# A nanobody against an Acetobacteraceae metal-binding protein

The surface covered by this nanobody brought together three parts of a metal-binding protein from Acetobacteraceae: a stretch near its N-terminus, a loop bearing two glutamates, and a neighbouring helix.

Target sequence: MSNPVAATAPIVLTVCVTCRRGLSPSELGEAPLPGRLLYEALQTRLSEGEVLLRPVECMSSCNRGCMAAASMPGKWTFLLAGMGPEKADDLVEWVKLYSASKTGMVPVSKRPASLADMVIARLPGAMANTEKPL

Starting nanobody: EVKLVESGGGLVQPGGSLRLSCAASGFPVDLSHVGWYRQTPGKQRDLVADIRIGGVINYGDSVKGRFTISRDNTKNTVYLQMNSLKPEDTAVYYCARLAYTEYGPTNYWGQGTQVTVSS

Here is the predicted structure of the unmutated complex.
Amino acid sequence: MSNPVAATAPIVLTVCVTCRRGLSPSELGEAPLPGRLLYEALQTRLSEGEVLLRPVECMSSCNRGCMAAASMPGKWTFLLAGMGPEKADDLVEWVKLYSASKTGMVPVSKRPASLADMVIARLPGAMANTEKPL
Amino acid sequence: EVKLVESGGGLVQPGGSLRLSCAASGFPVDLSHVGWYRQTPGKQRDLVADIRIGGVINYGDSVKGRFTISRDNTKNTVYLQMNSLKPEDTAVYYCARLAYTEYGPTNYWGQGTQVTVSS
Repeated sequence: MSNPVAATAPIVLTVCVTCRRGLSPSELGEAPLPGRLLYEALQTRLSEGEVLLRPVECMSSCNRGCMAAASMPGKWTFLLAGMGPEKADDLVEWVKLYSASKTGMVPVSKRPASLADMVIARLPGAMANTEKPL
Repeated sequence: EVKLVESGGGLVQPGGSLRLSCAASGFPVDLSHVGWYRQTPGKQRDLVADIRIGGVINYGDSVKGRFTISRDNTKNTVYLQMNSLKPEDTAVYYCARLAYTEYGPTNYWGQGTQVTVSS
């Protein structure tokens, strides 16, 4: 049986689950980790879809809000900041725009308003072809 | 539980139109890779059209310009509008959904619906 998507791979959405959103351990206290809450909100929305949601640990950027990354072969990889559980719906909408964009670029004017300043870096995407680029 | 149920097939004259429906449950069609495939006896299933998250659409060469894939997220349903039908479009049409795992893609198939184009 031929694979209906042999030429493409899934979008990977990576989320920092240890993020305190700028709070110290004492300021957070017994409250759930904001990064974990974001991950769980995304998991509920993206379960059984084509986006591969991946939790990771990240401790170094909590003061920029929660961190995430979006990647797909053939598209730019974006490192995202200022995330939080309340932005989960907007992030799902952004992922749709990322998918629709050939390069993965989503102009600020097209982003959900809450995510206008989300991108802190972009990296060349993983290779999408069989050639041997350097 | 993932389920895909095709409907809308039937007998139609050349030049006619049909609209196929794929009612999905257990997953959100607007966040998924869903496609239509067709098969004639003794041949492999061929891609007719598919739609991915973000509305990214692809068509097989033989149907481009005649067929339109679409979806209705409120009904969790994917459609295939087939216009200018030809006898060579006669086939069983299947709806399929691709799931991604860390081990690679897997396909989920509906039962199929027969489309027959004859004068």

Residues are numbered sequentially along each chain, not by an antibody scheme. Each design made one swap in the template, meaning the best design up to that point. All the structures and effects described here were predicted by a model, and none was checked in the laboratory.

## CDR1 and CDR2 along the helix and acidic loop

The first design, D30Q in CDR1, came out behind the starting nanobody in the prediction. Aspartate had formed a salt bridge with K96 on the target's helix, whereas glutamine offered that lysine a neutral hydrogen bond. Losing the charge pairing probably cost more than was recovered by a new hydrogen bond from binder Y100 to the backbone of target T8.

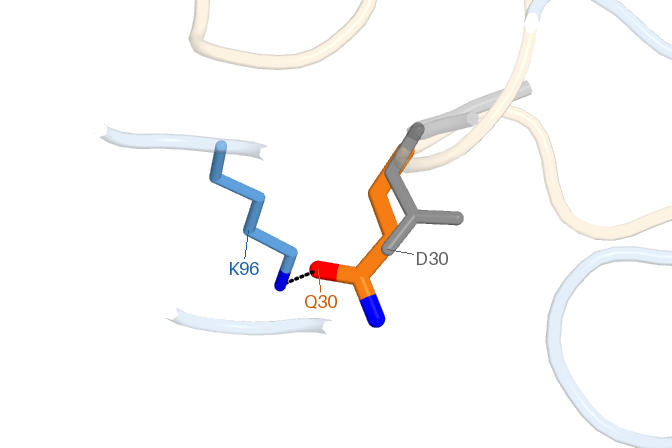
D30Q beside target K96, with the old side chain in gray, the new one in orange and the target in blue. These views use one predicted model apiece and draw its polar contacts as dashes; the discussion ignores those that don't recur across predictions.

G54L, in CDR2, was predicted to be very harmful. The glycine had only grazed target K96, S99 and A100, and with leucine the nanobody could not be placed reliably. Glycine fits tight spaces and allows unusual backbone angles, so leucine may have crowded the helix or strained the binder's loop.

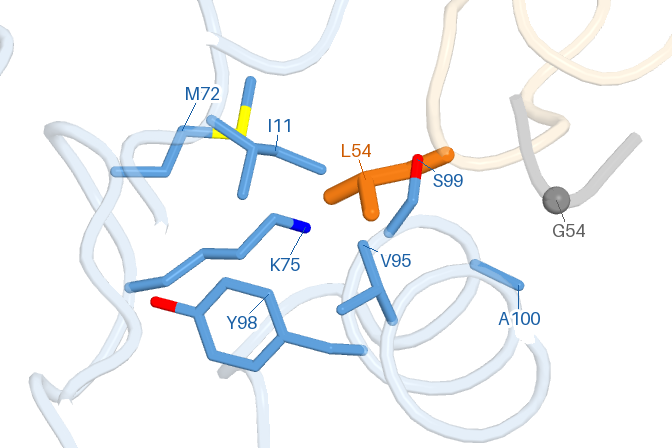
G54L laid onto the template's pose, with nearby target residues including M72, S99 and A100.

Next door, I53H sharply decreased predicted affinity. Isoleucine had rested against target E50 and K96 while its backbone hydrogen-bonded to target E50 and S99. No convincing binding mode emerged for histidine. Glutamate and lysine have hydrocarbon stems beneath their charged tips, and these may have suited an aliphatic partner better than a polar ring.

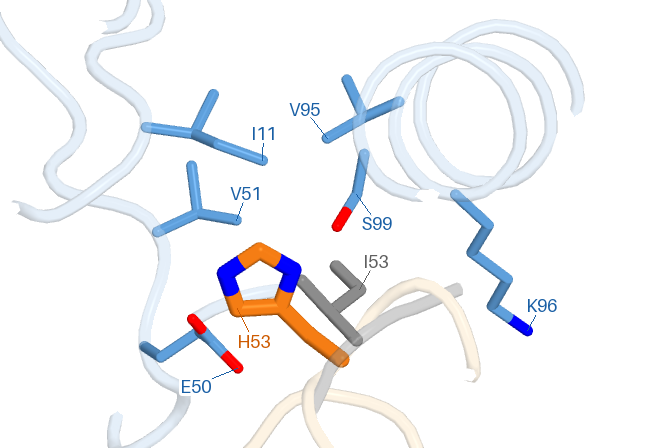
I53H overlaid on the template's pose, among target residues including E50, V51, K96 and S99.

Back in CDR1, P28Y underperformed in silico. Proline had brushed target S47, and tyrosine made similarly faint contact with target R45. Elsewhere, binder V2 settled against target E48, but target E50 lost both its hydrogen bond with the backbone of binder H33 and its packing with binder Y100. Removing the rigid proline may have changed how the loops met E50.

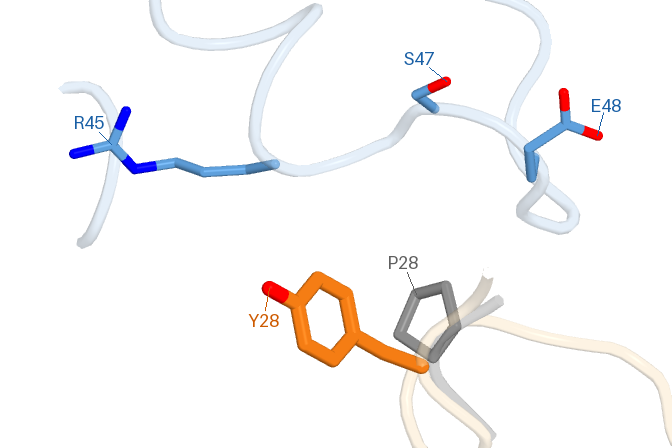
P28Y with target R45, S47 and E48.

I53R was expected to reduce affinity greatly. The isoleucine's packing and backbone hydrogen bonds again gave way to an uncertain complex. Arginine might in principle have paired with target E50, but it also brought a positive charge near target K96. Together with the histidine result, this suggested a preference for a compact, nonpolar side chain.

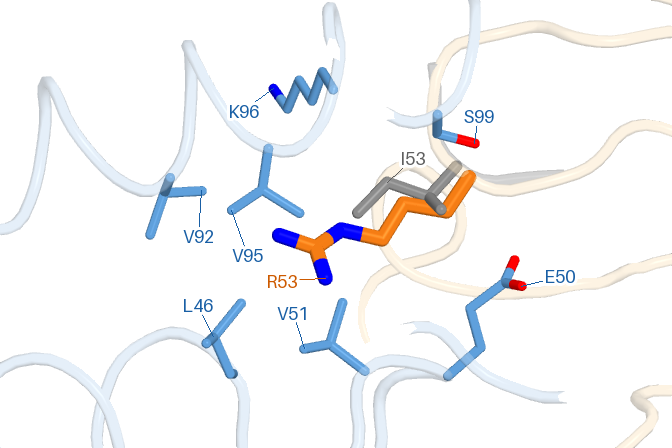
I53R superimposed on the template's pose, near target residues including E50, V51, V95 and K96.

V56Y, also in CDR2, came out ahead in the prediction and became the template. Valine had scarcely reached target S99 and A100, while tyrosine packed against target A100 and K102. The nanobody shifted, and its I53 gained contact with target V51. The salt bridge from binder D30 to target K96 disappeared, as did the packing of binder Y100 on target E50. The broad ring and the new seating apparently outweighed those losses, a reminder that a contact useful in one pose can be dispensable in another.

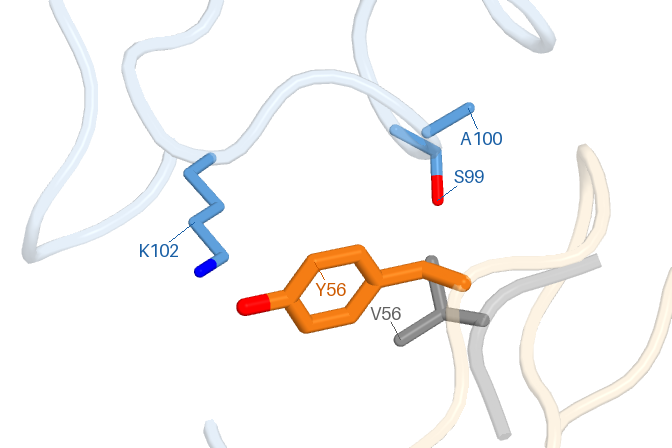
V56Y with target S99, A100 and K102.

## Around the target's E48, G49 and E50

Made on the template that now carried Y56, the CDR1 swap G26K fell far behind in the prediction. Glycine had made only glancing contact with target E48, and the lysine design had no dependable placement on the target. So slight a contact did not explain the result, though the loop may have needed glycine's backbone freedom.

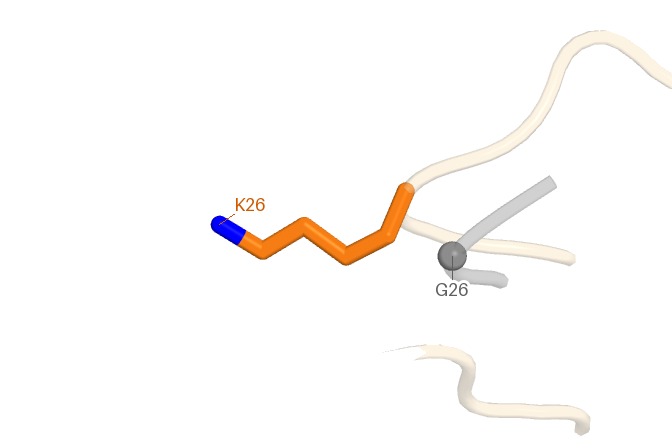
G26K, with no target residue close enough to be drawn.

Predicted affinity also decreased steeply with S32G. This CDR1 serine had lightly touched target E48, G49 and E50, and without its side chain the model could not settle on a complex. Serine may have helped shape the stretch between binder L31 and H33, both of which had used their backbones to hydrogen-bond with target E50 in the starting design.

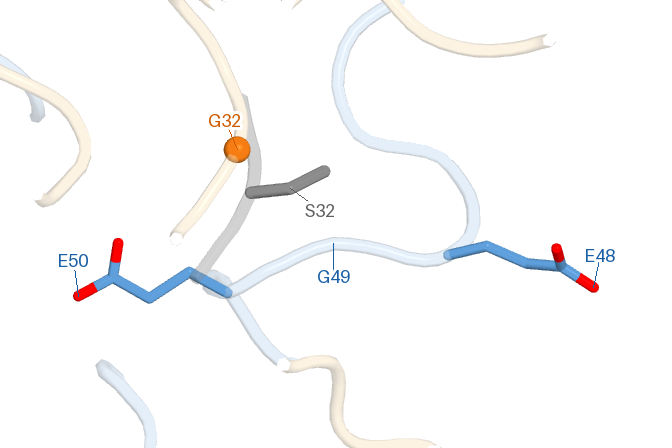
S32G beside target E48, G49 and E50.

S32T, at the same position, was predicted to be highly harmful. Threonine kept the hydroxyl and added just a methyl group, yet serine's light contacts with the acidic loop were again replaced by an unreliable arrangement. Since both a smaller and a larger residue fared poorly, the position seemed to have narrow requirements for size or backbone shape.

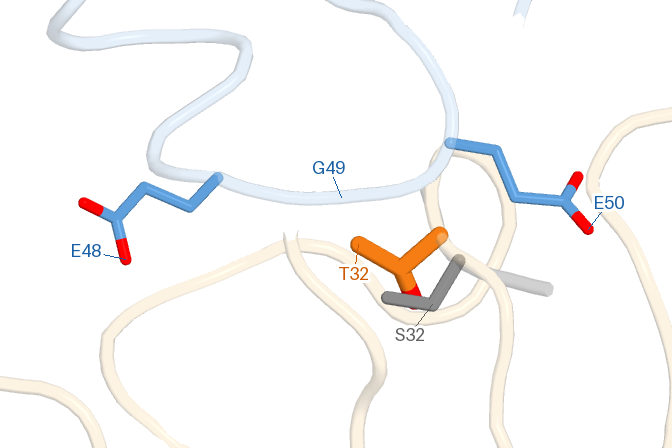
S32T beside target E48, G49 and E50.

In CDR3, R97Q underperformed by a wide margin in silico. Arginine had held target E48 through a salt bridge to its side chain and a hydrogen bond to its backbone. The glutamine design yielded no trustworthy pose. Being shorter and uncharged, glutamine could not supply the salt bridge and may also have fallen short of the backbone.

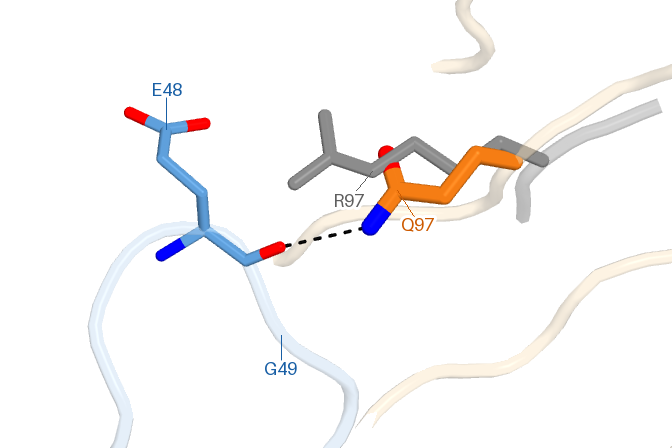
R97Q with target E48 and G49.

## The N-terminal stretch and the rest of the rim

P105T, further along CDR3, was predicted to be helpful and joined Y56 in the template. Proline had made no consistent contact with the target, and threonine only skimmed target T8. Binder Y100, however, regained its packing against target E50. The benefit may therefore have been indirect, with release of the proline's constraint letting CDR3 seat that tyrosine better.

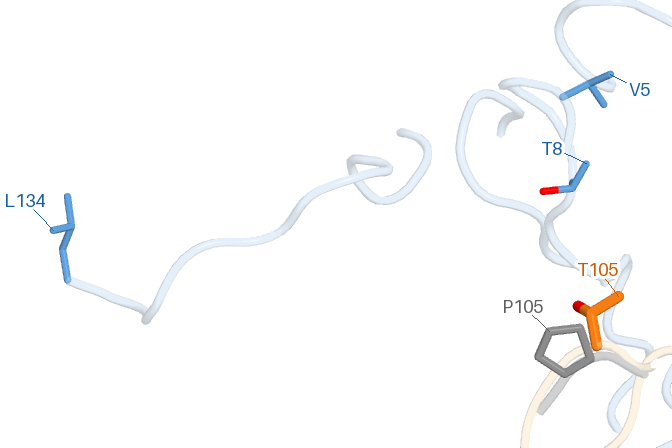
P105T with target V5, T8 and L134.

The CDR1 swap L31I was predicted to be harmless, finishing about level with the template, and was not carried forward. Both residues made the same backbone-to-backbone hydrogen bond with target E50. Isoleucine added packing against target L46 and G49 without a clear benefit, suggesting that the shared backbone bond mattered more than the branching of the side chain.

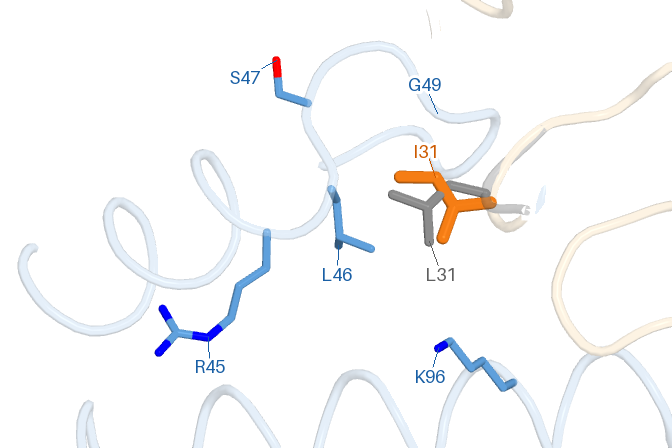
L31I among target residues including L46, S47, G49 and K96.

With Y56M in CDR2, predicted affinity decreased substantially. The tyrosine's packing on target A100 and K102 gave way to marginal contacts with target K75, S99 and A100. Binder D30 recovered its salt bridge to target K96, and binder R97 packed against target E48. Meanwhile, binder P28 and I53 lost their packing on target E48 and V51, respectively. Neither valine nor methionine matched tyrosine here, so the ring's breadth and rigidity probably counted for more than hydrophobicity alone.

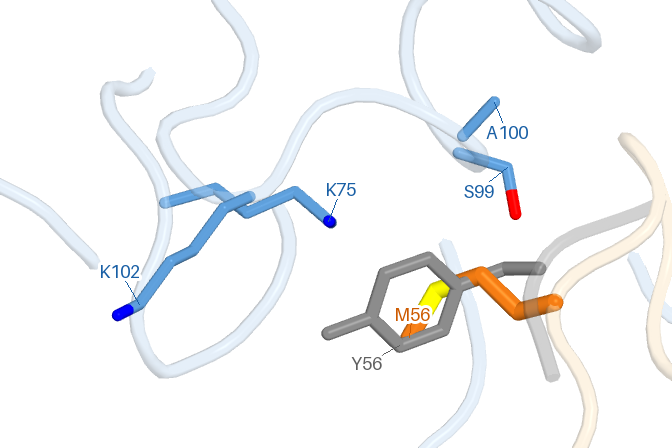
Y56M with target K75, S99, A100 and K102.

Y100W, in CDR3, was expected to reduce affinity severely. Tyrosine had lain across target T8, A9, P10 and E50, linking the N-terminal stretch to the acidic loop. With tryptophan, the nanobody's position became uncertain. The larger ring system may not have fitted between those two surfaces, or the missing hydroxyl may have mattered.

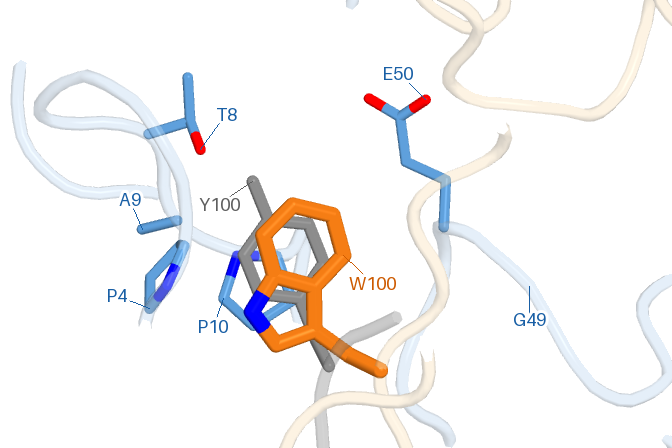
Y100W among target residues including T8, A9, P10 and E50.

F27H, in CDR1, came out far behind in the prediction. Phenylalanine had been only loosely in touch with target E48, whereas histidine packed against it and hydrogen-bonded to the backbone of target S47. The binder also gained a salt bridge from D30 to target K96, packing from A99 to target E48, and a backbone hydrogen bond from Y100 to target G49. As with Y56M, though, binder P28 and I53 lost their packing on target E48 and V51. That shared pattern may have marked a less favorable seating, but the contacts alone did not account for so large a decline.

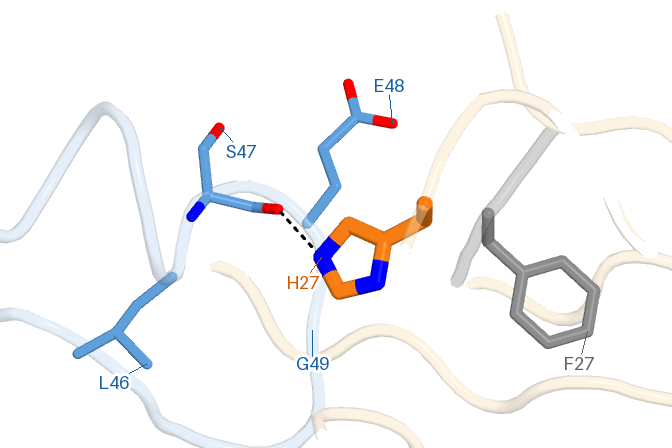
F27H with target L46, S47, E48 and G49.

## The interface as a whole

The best design overall carried V56Y and P105T, and it far outperformed the starting nanobody in silico.

Final sequence: EVKLVESGGGLVQPGGSLRLSCAASGFPVDLSHVGWYRQTPGKQRDLVADIRIGGYINYGDSVKGRFTISRDNTKNTVYLQMNSLKPEDTAVYYCARLAYTEYGTTNYWGQGTQVTVSS

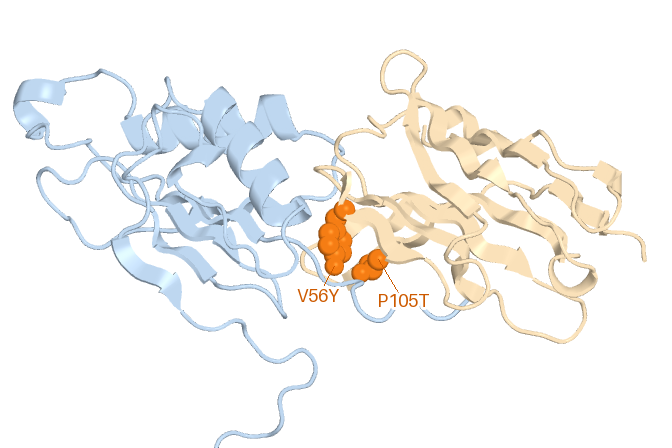
The final complex, with the target in pale blue, the binder in pale orange and the side chains changed by V56Y and P105T as orange spheres.

The predictions favored a binder built around the target's two loop glutamates. Binder R97 paired with target E48, and glutamine could not replace it. Binder R52, which was never varied, paired with target E50 and hydrogen-bonded to the backbone of target A7 and A9. The backbones of binder L31 and H33 also held target E50, with either leucine or isoleucine acceptable at position 31.

Around that polar centre, the model preferred particular shapes on the binder: aliphatic I53 against target E50, V51 and K96; aromatic Y56 over target A100 and K102; and Y100 across target T8 to P10 and E50. Threonine was favored over proline at binder position 105, possibly for its effect on CDR3.

The predictions argued against polar or charged replacements for binder I53, methionine at 56, tryptophan at 100 and long side chains at G26 or G54. They also favored keeping binder F27, P28, D30 and S32 over the alternatives tried. On this surface, a residue with little direct contact was not necessarily free to change, and extra contacts did not guarantee higher predicted affinity.